# Design review: a minibinder against a universal stress protein

The target was a universal stress protein from Acidobacteriota.

Target sequence: MKIETLLLPTDFSECAEHALPYAAWLAHLTGARVICLHVIEPVVPVTGYTGLIESAPLTDLSEQLEESAARELPKIAEREEFAGLETEEMIVYGEAATEIVRVAKERQVDMIVISSHGRTGLGRIIFGSTAESVARHAPCPVLIVKPRAG

Starting binder sequence: SELLRLFRRFFELLYEIINVLYEEYPSFFVLEVPPPGNDSDDDDEFNRIYALVDGKWYSEYDNPEFARLSKELKKVSKKIAKLQ

The predicted pose of the binder on its target:
Amino acid sequence: MKIETLLLPTDFSECAEHALPYAAWLAHLTGARVICLHVIEPVVPVTGYTGLIESAPLTDLSEQLEESAARELPKIAEREEFAGLETEEMIVYGEAATEIVRVAKERQVDMIVISSHGRTGLGRIIFGSTAESVARHAPCPVLIVKPRAG
Amino acid sequence: SELLRLFRRFFELLYEIINVLYEEYPSFFVLEVPPPGNDSDDDDEFNRIYALVDGKWYSEYDNPEFARLSKELKKVSKKIAKLQ
């Protein structure tokens, strides 16, 4: 298999950090470039348009989330294990699994590398996980990194 | 260092597993892998490698080459655990 482009989604959690060595090592072994992706999920109104008054200003929250992601995402490429790799940073808005699959299609990604919070595999998949939904709908192979038990 | 050598070997084995799956199933597959250095006593839940291909789960026992490489990966992972 020739891997030219890896997609590495992250929510900056400790769980997501488990996928970083896998993306880095596979990229070094194959010469692949790494797309580091963060998906900002918009705030969904509780009662539709008229119920939004109870929420913080959506514009301010979106700007804060985007600024935070713009500070954190470049730090992945600065990690020693990513030294010498070609990386690209992407920030998009939407539902996480949907946007991960969309980017994989548009960028002709050869493999998605993600971590899961829960158990995966037959009869162990936790309903609603981003990793499970990506695994079901991805246009390319998916490498799911298991969390430490516990 | 020995630890760095074992990490390299772990990921080389993982890439061989990916190639085995892709050559046999060049369409879509999902590979679920344990972290390097995992030596949990719950071997069935946290030390096994599973692949989903065409709606069926493969374990290391269902494909001889996949099973062999998965066992080698597990051995390397346990050696990493002893050095950490």
């Amino acid at each position: 298999m020739k891997i030219e482009t890896l997609l590495l989604p992250t929510d900056f959690s400790e769980c997501a950090e488990h996928a970083l060595p896998y993306a880095a090592w596979l990229a070094h072994l194959t010469g692949a470039r790494v797309i580091c992706l963060h998906v900002i999920e918009p705030v969904v109104p509780v009662t539709g348009y008229t119920g939004l008054i109870e929420s913080a200003p959506l514009t301010d929250l979106s700007e804060q989330l985007e600024e935070s992601a713009a500070r954190e995402l470049p730090k992945i490429a600065e990690r020693e294990e990513f030294a010498g790799l070609e990386t690209e940073e992407m920030i998009v808005y939407g539902e996480a699994a949907t946007e991960i699959v969309r980017v994989a299609k548009e960028r002709q990604v050869d493999m998605i590398v993600i971590s899961s919070h829960g158990r995966t595999g037959l009869g162990r998949i936790i309903f609603g996980s981003t990793a499970e939904s990506v695994a079901r709908h991805a246009p390319c192979p998916v490498l799911i990194v298991k969390p430490r038990a516990g | 260092s020995e630890l760095l050598r074992l990490f390299r070997r772990f990921f080389e084995l993982l890439y061989e597993i990916i190639n085995v799956l892709y050559e046999e199933y060049p369409s879509f597959f999902v590979l679920e892998v344990p972290p390097p250095g995992n030596d949990s006593d719950d071997d069935d839940e946290f030390n096994r490698i599973y692949a989903l291909v065409d709606g069926k789960w493969y374990s290391e026992y269902d494909n001889p080459e996949f099973a062999r490489l998965s066992k080698e990966l597990k051995k390397v992972s346990k050696k990493i655990a002893k050095l950490q």

All structures and binding effects described here were computed, and none was measured.

## Trial 1: Phe29Leu

Binder Phe29, in the first strand, rested against target Met111 and Pro141 and paired through its backbone with target Val142. Replacing it with leucine was predicted to be neutral, so the starting design remained the incumbent. Leucine kept the backbone hydrogen bond but gave up the side-chain packing, which suggested that the ring contributed little.

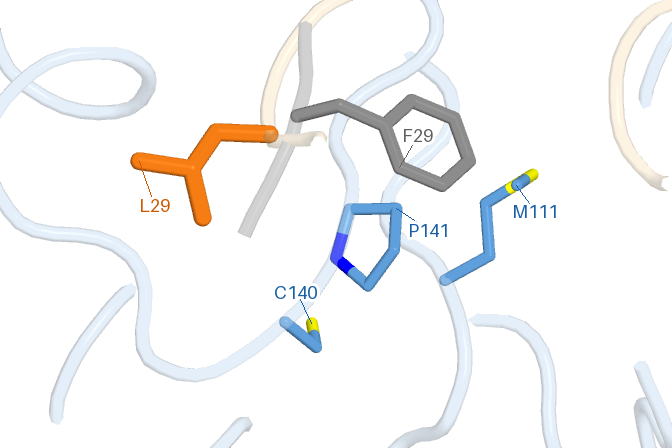
Phe29Leu, with the old side chain in gray, the new one in orange, and target Met111, Cys140 and Pro141 in blue. These views use one predicted model apiece and draw its polar contacts as dashes; the text counts only contacts that most of the models share.

## Trial 2: Asn19Met/Glu32Asn

Asn19, in the binder's first helix, hydrogen-bonded to the backbone of target Met1, while Glu32, in its first strand, lay against target Ile144 and Lys146. The variant scored below the incumbent and was dropped. Both replacements only grazed those partners, and binder Tyr15 also lost its bond to Met1. Methionine's inability to donate a side-chain hydrogen bond, asparagine's shorter reach, or both could have been responsible.

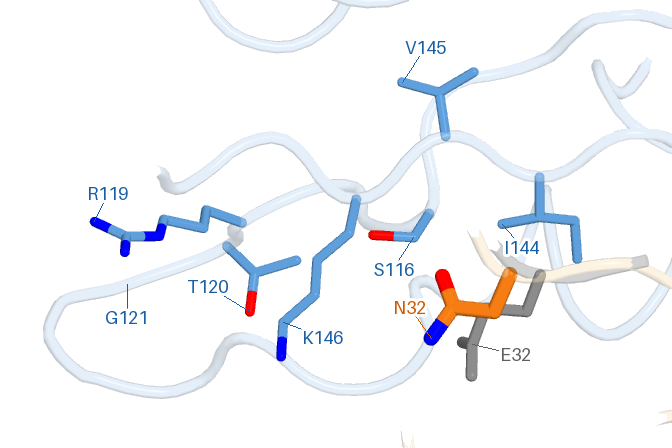
Glu32Asn, with target residues including Arg119, Ile144 and Lys146.

## Trial 3: Glu45Asp

The backbone of binder loop residue Glu45 formed a hydrogen bond with target Lys146. Shortening the side chain to aspartate had a neutral predicted effect and was not retained. Asp45 met target Leu122 instead, while binder Tyr50 and Trp57 gained contacts with target Gly123. These gains may have offset the lost bond.

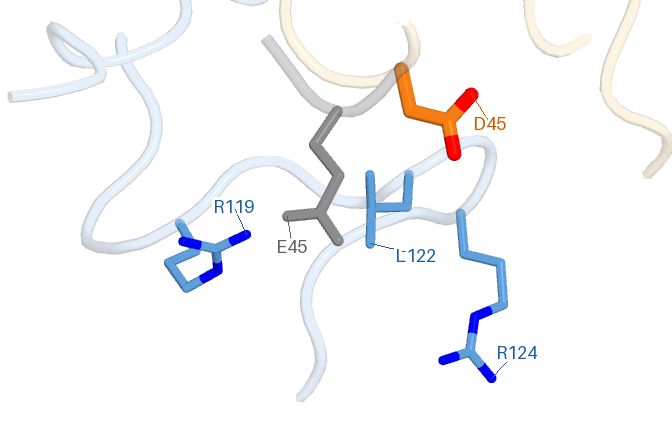
Glu45Asp beside target Arg119, Leu122 and Arg124.

## Trial 4: Phe7Lys/Phe46Leu

Binder Phe7, in the first helix, leaned on target Trp25, and loop residue Phe46 brushed target Lys146. The pair of changes scored level with the incumbent, which stayed. Lys7 hardly reached Trp25, and Leu46 made only glancing contact with target Arg119, Lys146 and Ala149. Neither ring appeared essential in this background.

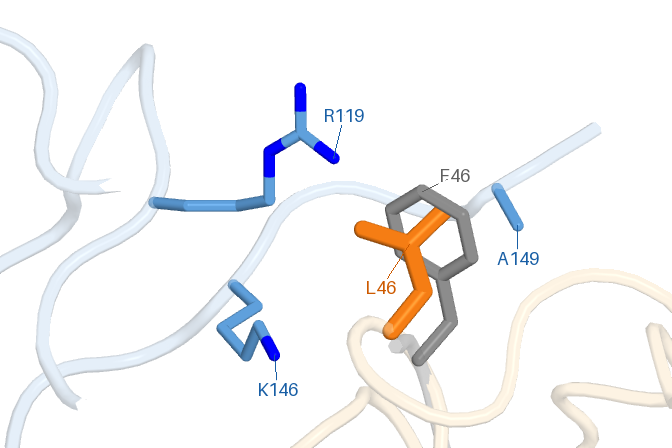
Phe46Leu with target Arg119, Lys146 and Ala149.

## Trial 5: Val30Ala/Asn38His

Val30, in the binder's first strand, touched target Ala135 and Ile144, whereas its loop residue Asn38 had no lasting partner on the target. Together the changes were predicted to be beneficial, and both were carried forward.

Ala30 sat against target Ala135 and Val142, and His38 grazed target Ala149. Binder Glu32 also reached target Phe127, and binder Leu52 reached Ala135. A smaller side chain may have let neighboring residues settle closer, although neither change was tested alone.

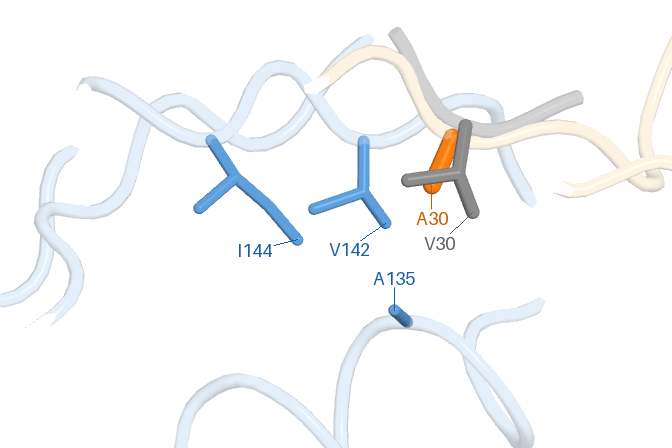
Val30Ala among target Ala135, Val142 and Ile144.

## Trial 6: Phe10Val/Gly37Tyr

Binder Phe10, in the first helix, lay against target Tyr22, and loop residue Gly37 lightly met target Arg148. The predicted effect was negative, and the incumbent stood. Val10 had no persistent target contact, while Tyr37 rested on Arg148 and binder Tyr15 gained target Leu26. Losing the aromatic contact may have outweighed these additions, though removing a flexible glycine could also have strained the loop.

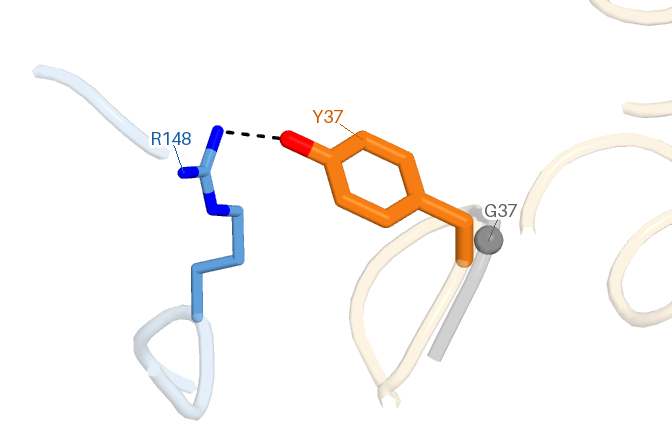
Gly37Tyr next to target Arg148.

## Trial 7: Phe29Gln

In the incumbent, binder Phe29 touched target Pro141 and shared a backbone hydrogen bond with target Val142. Glutamine scored above it, and this variant became the incumbent.

Gln29 preserved the strand pairing and added a hydrogen bond to the backbone of target Arg136, although contacts with target Phe127 and Ala149 were lost elsewhere. Since leucine had been neutral in an earlier background, the gain probably came from the amide's hydrogen bond more than from removal of the ring.

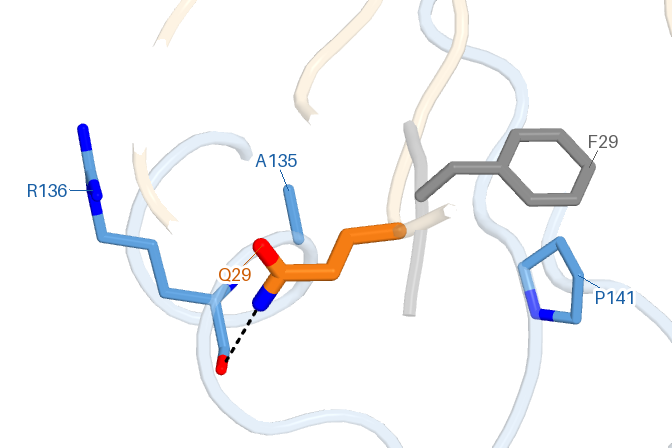
Phe29Gln with target Ala135, Arg136 and Pro141.

## Trial 8: Phe7Met

Binder Phe7, still resting on target Trp25, was exchanged for methionine. The change was predicted to be neutral and was not kept. Met7 maintained the contact, suggesting that a flexible nonpolar chain served as well as a ring beside the indole.

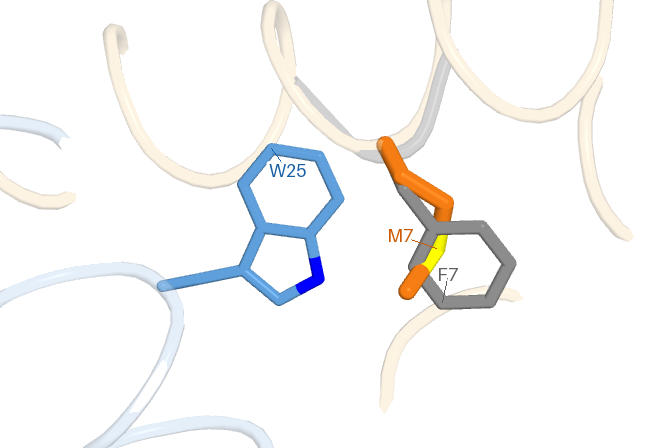
Phe7Met beside target Trp25.

## Trial 9: Val33Gln/Phe46Tyr

Val33, in the binder's first strand, nestled against target Tyr22 and Leu143 and made backbone hydrogen bonds with target Ile144 and Lys146. Binder Phe46 now lay against Lys146 and bonded to it through its own backbone. The variant scored far below the incumbent and was discarded.

The binder could not be placed reliably, so no new contacts could be assigned. A polar amide in valine's hydrophobic niche plausibly disturbed the strand pairing, but a contribution from Tyr46 could not be excluded.

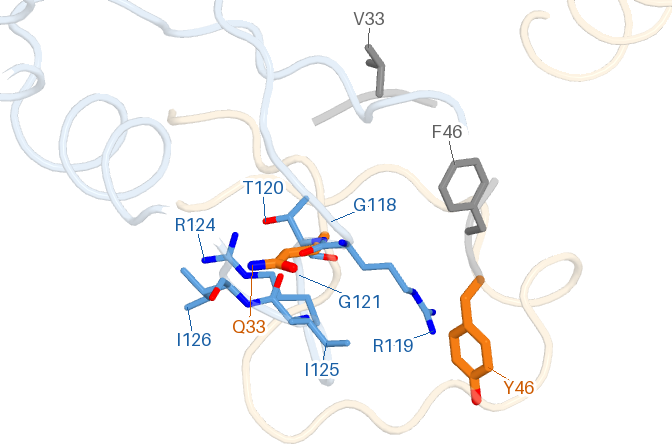
Val33Gln/Phe46Tyr laid onto the earlier design's pose, with target residues including Arg119, Arg124 and Ile125.

## Trial 10: Phe11Tyr/Glu45Gln

Binder Phe11, in the first helix, contacted target Tyr22 and Trp25, while binder Glu45 only skimmed target Lys146. The predicted effect was neutral, leaving the incumbent in place. Tyr11 kept both aromatic partners and also reached target Pro21. Gln45 brushed Lys146 and the target loop from Leu122 to Arg124. Apparently there was room for a hydroxyl, and the charge at position 45 mattered little.

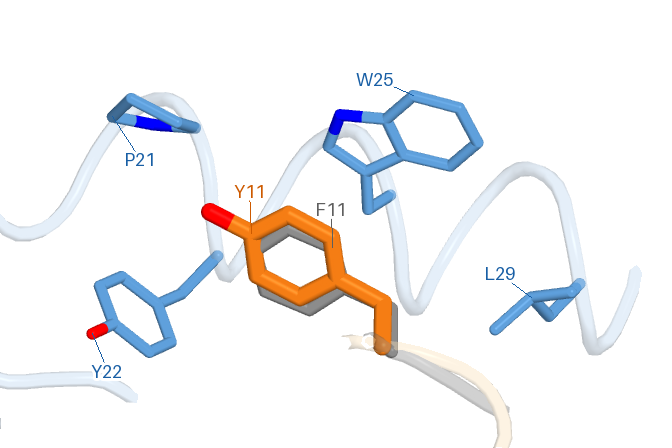
Phe11Tyr with target Pro21, Tyr22, Trp25 and Leu29.

## Trial 11: Phe46Asn/Leu52Thr

Binder Phe46 engaged target Lys146, and Leu52, in the binder's second strand, covered target Ala135 and Arg136. Changing both was predicted to be deleterious, and neither change was kept.

Asn46 bonded to the backbone of target Gly123, but Thr52 lost steady contact with the target. The hydrogen bonds from binder Gln29 and Gly55 to Arg136 also disappeared. Leucine may have supported this polar network in a way that the shorter threonine could not, although the change at position 46 confounded that reading.

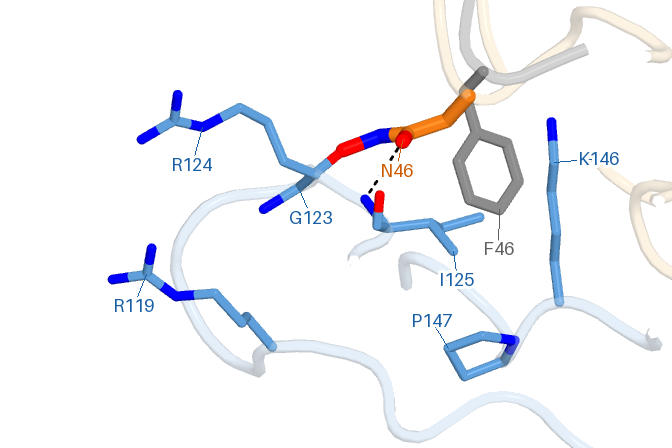
Phe46Asn with target residues including Gly123, Lys146 and Pro147.

## Trial 12: Glu32Ile

Binder Glu32 lay along target Ile144 and Lys146. With isoleucine there, the design scored about even with the incumbent and was set aside. Ile32 kept both partners, suggesting that packing mattered more here than charge. Elsewhere, binder Gly37 gained a backbone bond to target Arg148, while binder Glu12 and Trp57 lost their contacts with target Leu29 and Ile144, respectively.

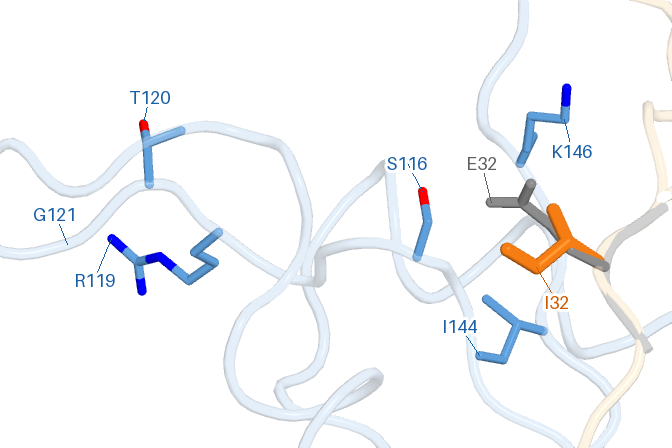
Glu32Ile with target residues including Thr120, Ile144 and Lys146.

## Trial 13: Phe10Tyr/Pro36Val

Binder Phe10 and Pro36 both touched target Tyr22, one from the first helix and the other from a loop. The predicted effect of the changes was positive, and both entered the incumbent.

The new residues kept that packing and each added a hydrogen bond to target Tyr22, Tyr10 through its side chain and Val36 through its backbone. Binder Val33 also gained target Val145, and binder Pro35 gained target His18 and Pro147. Tyrosine supplies a hydroxyl, and replacing proline frees a backbone NH, so either change or both could have helped.

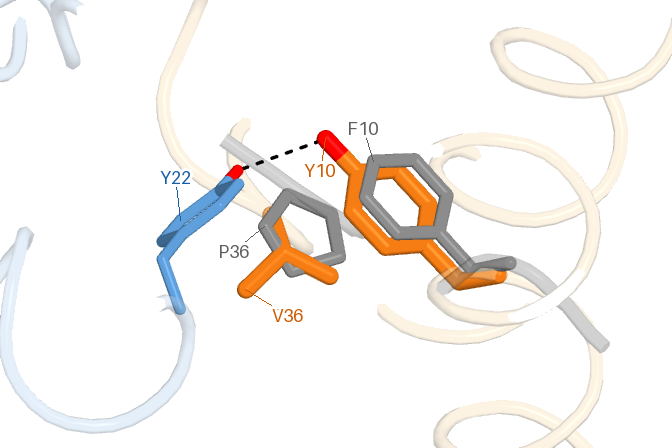
Phe10Tyr/Pro36Val around target Tyr22.

## Trial 14: Phe7Asp/Tyr15Leu

In the binder's first helix, Phe7 touched target Trp25, while Tyr15 bonded to the backbone of target Met1 and contacted target Ile3, Leu26 and Thr30. The combination was predicted to be neutral and was not adopted.

Asp7 still met Trp25, and Leu15 retained only Leu26 and Thr30. Binder Pro35 and His38 lost packing as well. The contacts did not explain why these losses carried no evident cost.

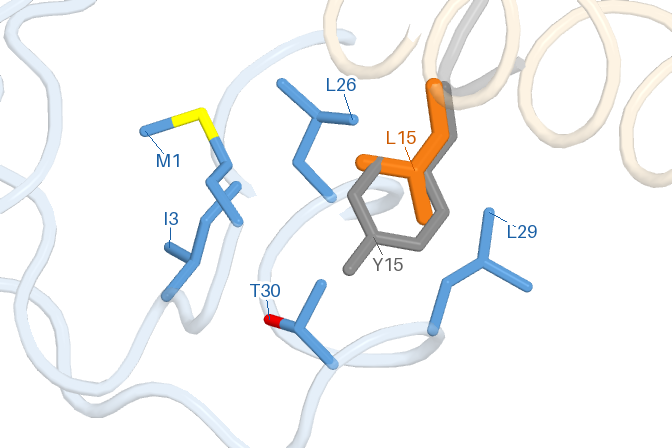
Tyr15Leu with target Met1, Ile3, Leu26, Leu29 and Thr30.

## Trial 15: Leu31His/Glu32Arg

Leu31, central to the binder's first strand, paired with the backbone of target Val142 and Ile144 and rested on target Leu143. Its neighbor Glu32 contacted target Ile144 and Lys146. These changes were predicted to be strongly deleterious, and the incumbent stayed.

No trustworthy arrangement of the complex emerged. Histidine may have been too polar for the surface at Leu143, and arginine may have been repelled by Lys146. The neutral Glu32Ile result argued against loss of the negative charge as the sole cause.

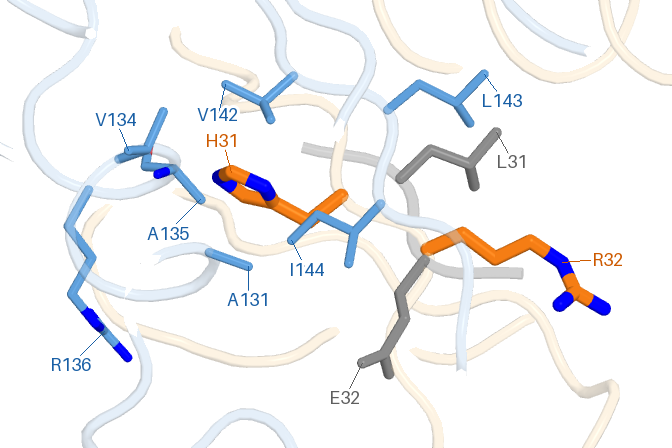
Leu31His/Glu32Arg superimposed on the earlier design's pose, with target residues including Val142, Leu143 and Ile144.

## Trial 16: Leu14Tyr

Binder Leu14, in the first helix, bridged target Tyr22 and Leu143. The tyrosine variant scored below the incumbent and was rejected. Tyr14 kept target Tyr22 but lost Leu143, and the backbone bond from binder Val36 to target Tyr22 vanished. The larger, more polar side chain probably fitted poorly where the target's helix and strand met.

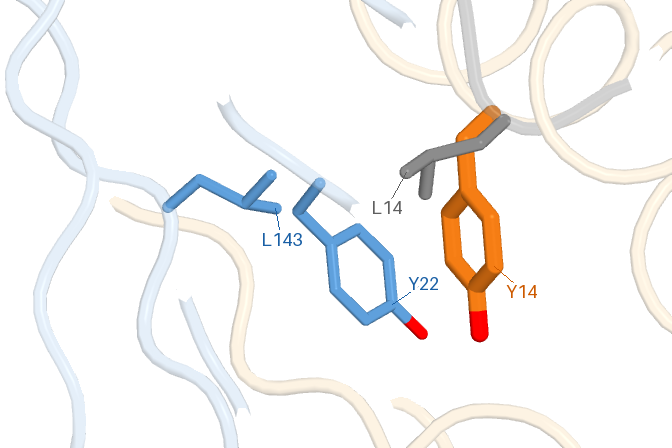
Leu14Tyr with target Tyr22 and Leu143.

## Trial 17: Phe11Met/Gln29Trp

Binder Phe11 sat against target Pro21, Tyr22 and Trp25, and binder Gln29 bonded to the backbones of target Arg136 and Val142. The pair had a negative predicted effect and was not carried forward.

Met11 traded Pro21 for target Leu26. Trp29 kept the strand pairing and touched target Pro141, much as phenylalanine had, but lost the bond to Arg136. This plausibly undid glutamine's benefit despite some new contacts elsewhere, though removing the ring at position 11 may also have hurt.

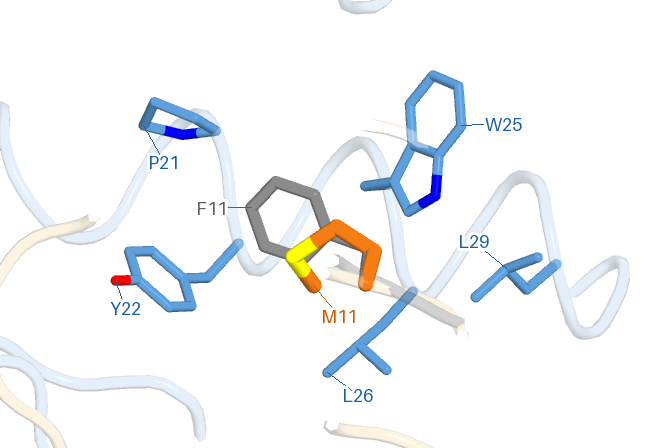
Phe11Met with target Pro21, Tyr22, Trp25, Leu26 and Leu29.

## Trial 18: His38Ser/Trp57Phe

Binder loop residue His38 leaned on target Arg148, and Trp57, in the binder's third strand, grazed target Glu132, Arg136 and Ile144. The variant scored on a par with the incumbent, which was retained. Ser38 had no stable target contact, Phe57 settled on target Phe127, and binder Pro35 lost target His18. These contacts were presumably minor or offset one another.

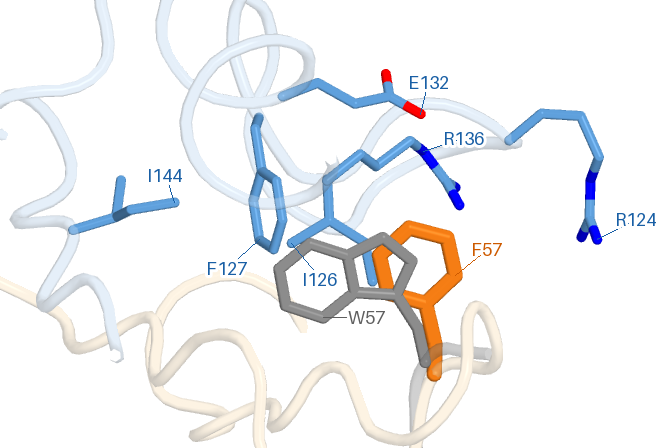
Trp57Phe with target residues including Phe127, Glu132, Arg136 and Ile144.

## Overall design: Phe10Tyr/Phe29Gln/Val30Ala/Pro36Val/Asn38His

The best design came from trial 13 and included the changes from trials 5 and 7. It scored far above the start, and its interface was predicted with confidence.

Final sequence: SELLRLFRRYFELLYEIINVLYEEYPSFQALEVPPVGHDSDDDDEFNRIYALVDGKWYSEYDNPEFARLSKELKKVSKKIAKLQ

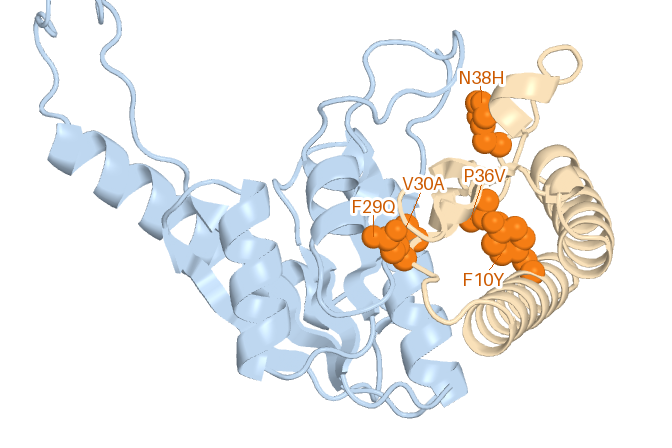
The whole final complex, with the target in pale blue, the binder in pale orange, and side chains that differ from the start as orange spheres.

## What the predictions favored

The predictions favored a binder strand, residues 29 to 33, paired with the target backbone from Val142 to Lys146, alongside a helix covering target Tyr22 and Trp25. Binder Leu14, Leu31 and Val33 gathered around target Leu143, where aliphatic side chains appeared best suited. Binder position 11 accepted phenylalanine or tyrosine.

Around that core, the favored designs added hydrogen bonds. Binder Gln29, reaching the backbone of target Arg136, gave the only gain traced to a single change. Binder Tyr10 with Val36, both bonding to target Tyr22, was favored as a pair, as was the small Ala30 with His38. Binder Leu52 seemed worth keeping beside Arg136. Binder positions 7 and 45 were permissive, and position 32 accepted glutamate or isoleucine.

The predictions argued against tyrosine at binder position 14 and, less directly, against shrinking position 10 or placing tryptophan at 29. The largest losses came with polar replacements for binder Leu31 or Val33. Each was accompanied by a second change, but these appeared the most important substitutions to avoid.